# Mutations in a nanobody modelled against a Campylobacter helveticus PemK/MazF family toxin

Target, a type II toxin-antitoxin system PemK/MazF family toxin from Campylobacter helveticus: MMVLSNEICKGDIYLIQFDPTIGDEIAKTRPAVILDNNYSNLELRIVVPITSWQDKFETWDWMLKLNANTLNGLAKDSAINCYQIKSISLERFVKKIGVVNPHTLKMINLIITSILLILFRS

Starting nanobody, numbered sequentially along the chain: QVQLQESGGGLVQAGGSLRLSCAASGRTASDYNMGWFRQAPGKEREFVAAINRILGRTKYVDSVKGRFTISRDNSKNTVYLEMNSLKPEDTAVYYCGAWDILTGGPYKTGEDIYWGQGTQVTVSS

Structure prediction before any mutation:
């Protein structure tokens, strides 16, 4: 595996090997969006995985639909699973397949913030 | 805490249309997932439609898909339910609800929801 950390940019989509996993953790080799700018001394990146779109995801608040296009390199319409945010080793990276636009990154950040921060509860 | 006031209910013939409004005060409506629920006499309150706070994504119960549309106007701090092709089965008190937690599926009543007072919709045959 020859992917270097300085080649990996926020907003890139990489194929990532998620196995081994336990329980409901996302598994298999899948695309994922890179969320961080790699400011640490660690060989880790923060990602959210992508899976194939399913109609039930319309009702899942953490699933962001991502239509396939030439820039993102996806073969079919997909969902970004923001609940499965992970910090992962560079050893799991396979290859870059595309990028998401800045609007998609903003939407991912809003969803993650909403998962982590409960606003207006008494 | 958010306060909700519904309006726009009334009597309408089958096949007709109504637009319900839910005005929010005390807090900004776009800071909440917002939705409509309805309760017919002798029945439990049931989910009708919702619009989430993050993406404005909409959810509908199957019986209203294609006939009802939920929308949000942030400038008026108001959520709407456009109801078309109304049927006698749609007769109920309609309640506006607001909540801030995320969900993976159709929302159920009785959770941490701030409720309005309700507005009656009656559809005559």
């Amino acid at each position: 595996m020859m992917v270097l950390s300085n080649e990996i940019c926020k907003g890139d989509i990489y194929l990532i090997q998620f196995d081994p996993t336990i329980g409901d953790e996302i598994a298999k080799t899948r695309p994922a969006v890179i969320l961080d700018n790699n400011y640490s001394n660690l060989e880790l990146r923060i990602v959210v995985p992508i899976t194939s779109w399913q109609d039930k995801f319309e009702t899942w608040d953490w699933m962001l639909k991502l239509n396939a296009n030439t820039l993102n390199g996806l073969a079919k319409d997909s969902a970004i699973n923001c609940y499965q945010i992970k910090s992962i080793s560079l050893e799991r990276f396979v290859k870059k397949i595309g990028v998401v636009n800045p609007h998609t990154l903003k939407m991912i950040n809003l969803i993650i913030t909403s998962i982590l921060l409960i606003l207006f509860r008494s | 805490q958010v306060q909700l006031q519904e309006s726009g209910g009334g009597l309408v013939q089958a096949g007709g249309s109504l637009r319900l409004s839910c005005a929010a005060s005390g807090r900004t409506a776009s800071d909440y997932n917002m939705g409509w629920f309805r309760q017919a006499p002798g029945k439990e309150r049931e989910f009708v439609a919702a619009i989430n706070r993050i993406l404005g994504r909409t959810k509908y119960v199957d019986s209203v898909k294609g006939r009802f549309t939920i929308s949000r106007d942030n400038s008026k701090n108001t959520v709407y339910l456009e109801m078309n092709s109304l049927k006698p089965e749609d007769t109920a008190v309609y309640y506006c609800g607001a909540w801030d937690i995320l969900t993976g599926g159709p929302y159920k009543t009785g959770e941490d929801i701030y409720w309005g007072q309700g507005t009656q919709v009656t559809v005559s045959s």

All structures and outcomes below are predicted by a structural model, and none has been measured.

1. The first candidate carries G104P in the binder's CDR3, where glycine only grazes target T59, W60 and W62. It comes out behind the starting design in the prediction. The model cannot place it reliably, perhaps because proline restricts the loop in a way this version of the binder accommodates poorly.

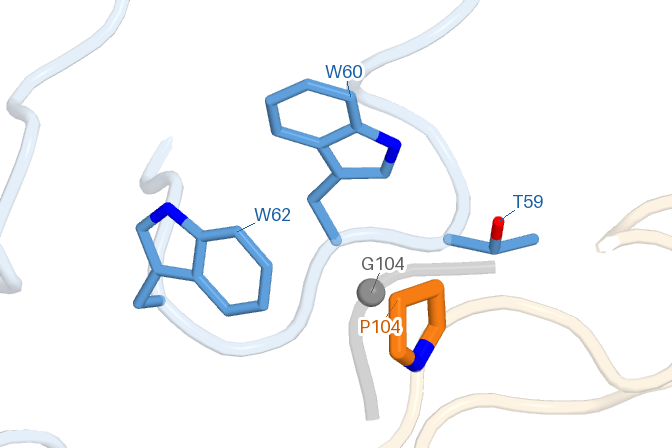
G104P near target T59, W60 and W62, with the old side chain gray, the new one orange and target residues blue, as in all close-ups. Dashes in these pictures mark polar contacts in a single prediction; the discussion ignores those that don't recur across predictions.

2. R57M replaces a CDR2 arginine that hydrogen-bonds to the backbone of target F57, W60 and M63 and rests against E58. The candidate falls behind, and its placement is uncertain. Methionine keeps much of the length but cannot donate hydrogen bonds to backbone carbonyls, which probably explains the loss.

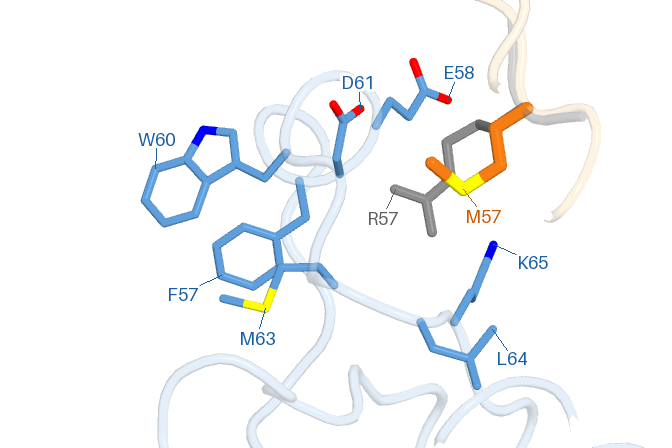
R57M laid onto the earlier pose, with target F57, E58, W60 and M63.

3. Y32F removes the hydroxyl from a CDR1 tyrosine lying against target F120. The prediction puts this candidate about level with the starting design, which is retained. The hydroxyl seems to matter little, although no dependable pose shows whether the ring stays in place.

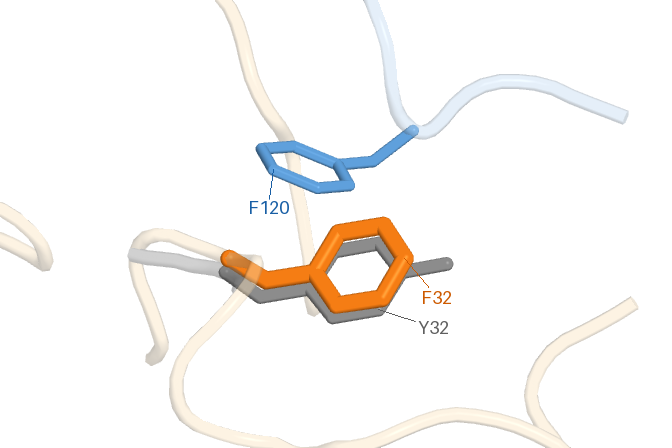
Y32F beside target F120.

4. P106R changes a CDR3 proline in marginal contact with target T59. This candidate comes out behind, with no well-defined position on the target. Since proline contributes so little contact, its value may lie in shaping the loop.

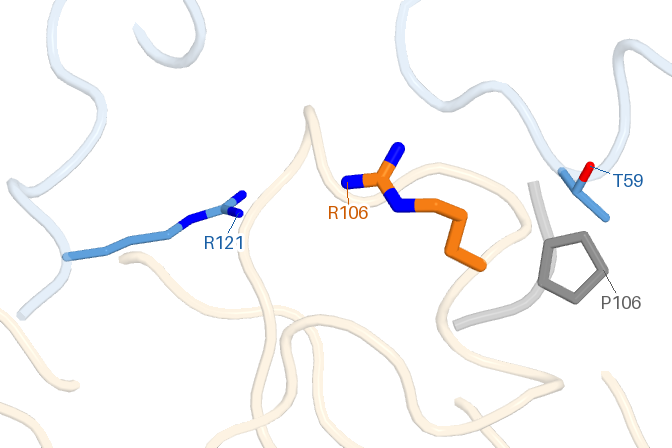
P106R with target T59 and R121.

5. T28N alters a CDR1 threonine that has no stable contact with the target. The candidate comes out ahead and becomes the working design. N28 just reaches target R121 and S122, and the pose shifts. Binder D31 leaves target F120 for I118 and a salt bridge with R121, while binder N52 gains a hydrogen bond to the target's T59 backbone. Binder I54 and L55 lose contact with target L110 and L64, respectively. The benefit probably comes from this resettling more than from the asparagine's own faint contacts.

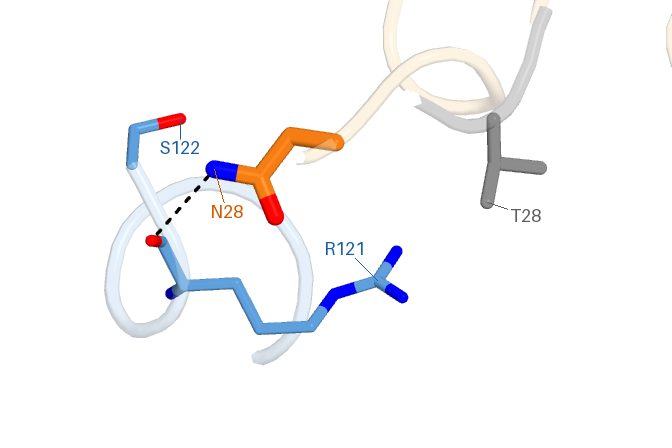
T28N near target R121 and S122, with the old binder laid onto the new pose.

6. K59H substitutes a CDR2 lysine that rests against target T59. The prediction leaves it far behind the working design, and no reliable pose emerges. A short, mostly neutral ring may be a poor replacement for a flexible, positive side chain near the target's acidic E58 and D61.

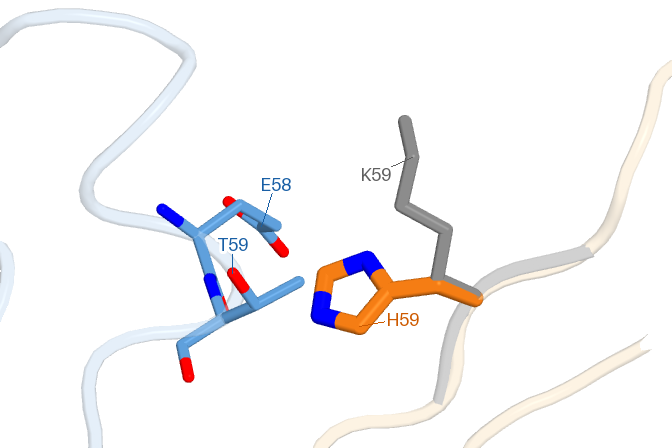
K59H laid onto the earlier pose, with target E58 and T59.

7. I54P in CDR2 and G105Y in CDR3 are made together. I54 contacts target D61 and S114 and hydrogen-bonds to D61 through its backbone, while G105 skims target T59 and W60. The pair comes out far behind and cannot be placed with confidence. Proline has no amide hydrogen to donate and tyrosine may crowd the loop, but their effects cannot be separated.

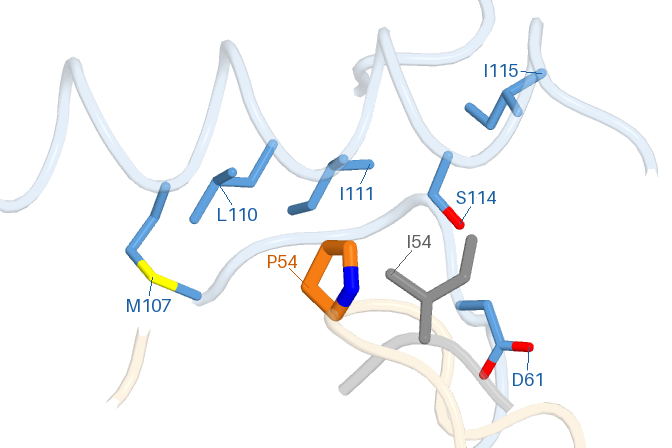
I54P with target D61, I111, S114 and I115.

8. N52F replaces the CDR2 asparagine that hydrogen-bonds to the backbone of target T59 and lies against D61. The candidate ends up behind. Its pose is unresolved, though a large, rigid ring may simply not fit the space beside D61.

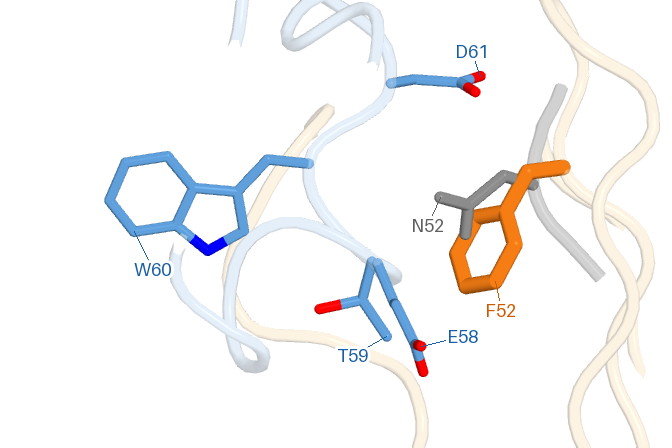
N52F with target E58, T59, W60 and D61.

9. G104P returns, now paired with I113V, also in CDR3. In the working design G104 brushes target W60 and W62, and I113 makes no lasting target contact. This candidate comes out ahead, and both mutations are carried forward. P104 sits against target W60, a suitable aromatic partner for its ring, while V113 still has no steady partner. Because G104P alone fell behind in the starting design, the gain may depend on the pose that followed T28N, on I113V, or on both.

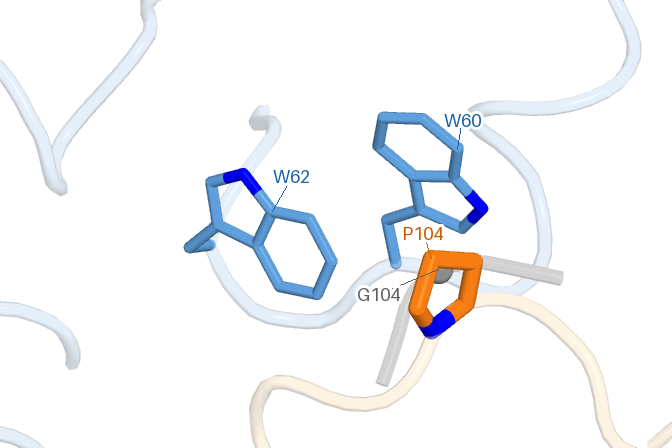
G104P beside target W60 and W62.

10. N52L changes the CDR2 asparagine, which now rests on target D61 and hydrogen-bonds to both D61 and the T59 backbone. The prediction puts the candidate far ahead, making it the working design. L52 keeps the D61 contact without the hydrogen bonds, and the pose shifts again. Binder N33 now touches and hydrogen-bonds to target D61, and framework F47 meets target E58. Binder D31 gives up target I118 and its R121 salt bridge, and binder R53 loses a backbone hydrogen bond to D61. Leucine may fill a space too tight for phenylalanine while N33 takes over as the polar partner, although the two substitutions were made in different backgrounds.

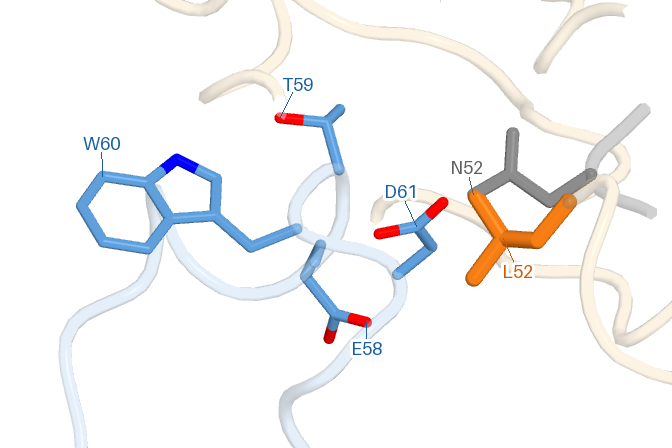
N52L with target E58, T59, W60 and D61.

11. I101L and Y107G both fall in CDR3, where I101 lies against target I118 and Y107 against target D55 and K56. Together they come out behind. L101 preserves the I118 contact, whereas G107 no longer engages the target. Losing the tyrosine ring is thus the likelier cause, though neither mutation is tested alone.

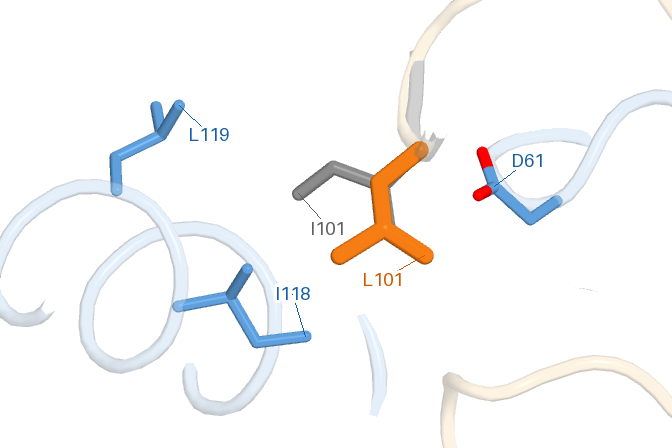
I101L with target D61, I118 and L119.

12. P106V revisits the CDR3 proline, still only in light contact with target T59. The candidate lands far behind, without a trustworthy pose. Valine is close to proline in size and is also nonpolar, so this result, like that of P106R, suggests that the loop depends on proline's backbone constraint.

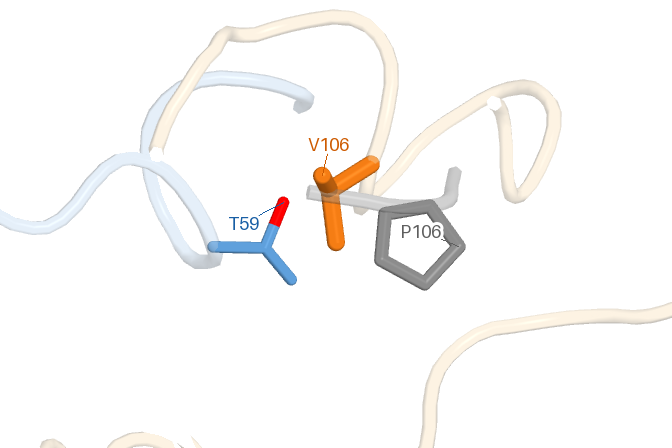
P106V laid onto the earlier pose, with target T59.

13. L55Y enlarges a CDR2 leucine nestled against L110 and I111 of a target helix. It comes out behind in the prediction. Y55 keeps L110 but trades I111 for M107, and neighbouring binder I54 gains target S114 while losing I115. The bulkier ring appears to displace both aliphatic contacts on this hydrophobic face.

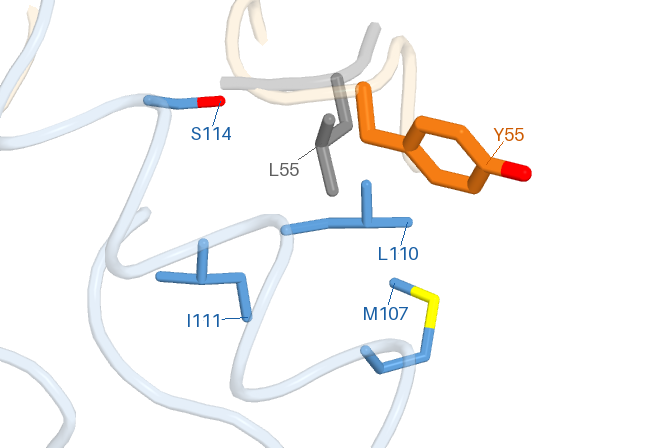
L55Y with target M107, L110, I111 and S114.

14. N33H in CDR1 is combined with L102A in CDR3. N33 touches and hydrogen-bonds to target D61. L102 bonds to D61 through its backbone and sets its side chain among target W62, Y83, I115 and L119. The candidate falls far behind, and the model finds no convincing placement. Alanine would leave that hydrophobic cluster unfilled and histidine could disturb the D61 bond, so either or both may be responsible.

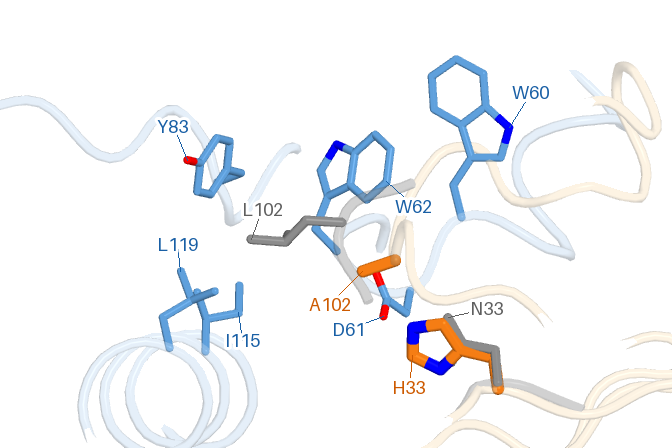
L102A and N33H laid onto the earlier pose, with target D61, W62, Y83, I115 and L119.

15. W99L replaces a CDR3 tryptophan that lies against target T59 and hydrogen-bonds to its backbone. The prediction places this candidate far behind, with its position in doubt. Leucine offers neither the indole NH nor the broad ring, and both plausibly help hold T59.

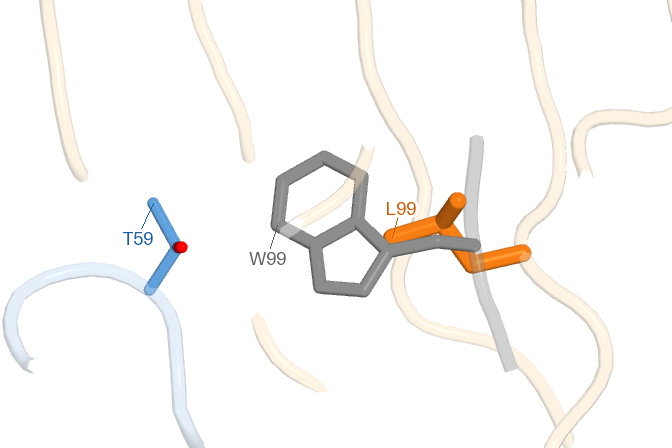
W99L beside target T59.

16. I101R and P106L change the CDR3 residues that contact target I118 and, faintly, T59. The pair comes out far behind and yields no clear pose. Arginine brings charge to a nonpolar contact and leucine removes the proline's constraint. Since other replacements of P106 fall behind on their own, the result says little about I101R itself.

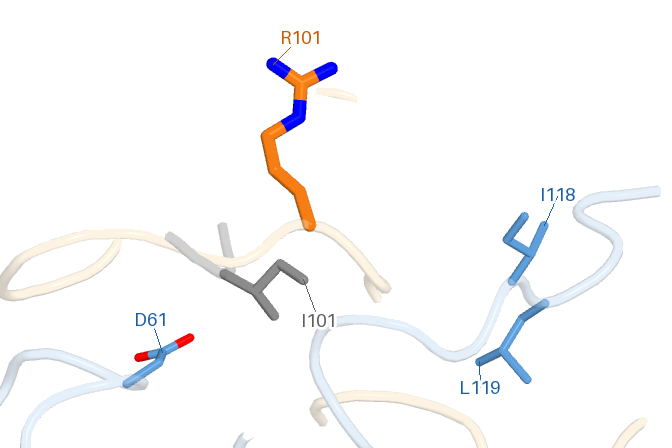
I101R with target D61, I118 and L119.

The best design overall is candidate 10, which carries T28N, N52L, G104P and I113V. It comes out far ahead of the starting design in the prediction, and its interface is modelled with confidence.

Final sequence: QVQLQESGGGLVQAGGSLRLSCAASGRNASDYNMGWFRQAPGKEREFVAAILRILGRTKYVDSVKGRFTISRDNSKNTVYLEMNSLKPEDTAVYYCGAWDILTPGPYKTGEDVYWGQGTQVTVSS

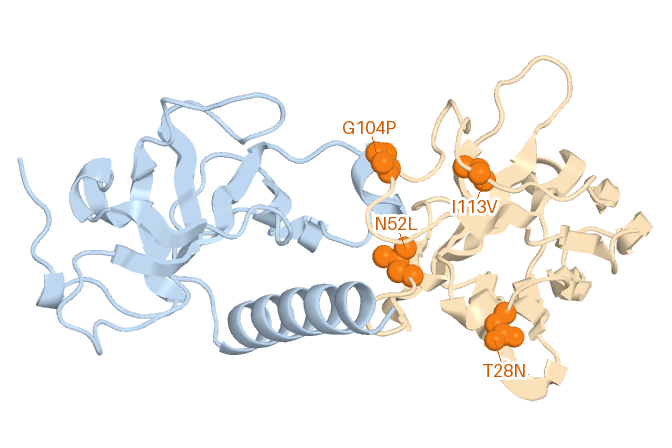
The final complex, with the target pale blue, the binder pale orange and side chains that differ from the start as orange spheres.

The predictions favor a binder that meets target residues 58 to 63 with hydrogen bonds and close-fitting side chains. Target D61 takes hydrogen bonds from binder N33 and the L102 backbone, with a medium-sized aliphatic residue, L52, alongside. The target's backbone is engaged by binder W99 at T59 and by binder R57 at D61 and M63, and both positions appear to need their hydrogen-bond donors. Near target E58, lysine is preferred to histidine at binder position 59.

The adjoining hydrophobic surface appears to suit aliphatic side chains: binder I54 and L55 on target L110, I111 and I115, binder I101 on I118, and binder L102 among W62, Y83, I115 and L119. Binder P104 rests on target W60 and W62, and binder Y107 covers target D55 and K56. Support for positions 33, 54, 101, 102, 104 and 107 rests on modelled contacts and paired mutations, and P104 helps only in context.

The predictions argue against aromatic rings at binder positions 52 and 55, against removing the donors at 57 and 99, and against replacing P106, however little of the target it touches.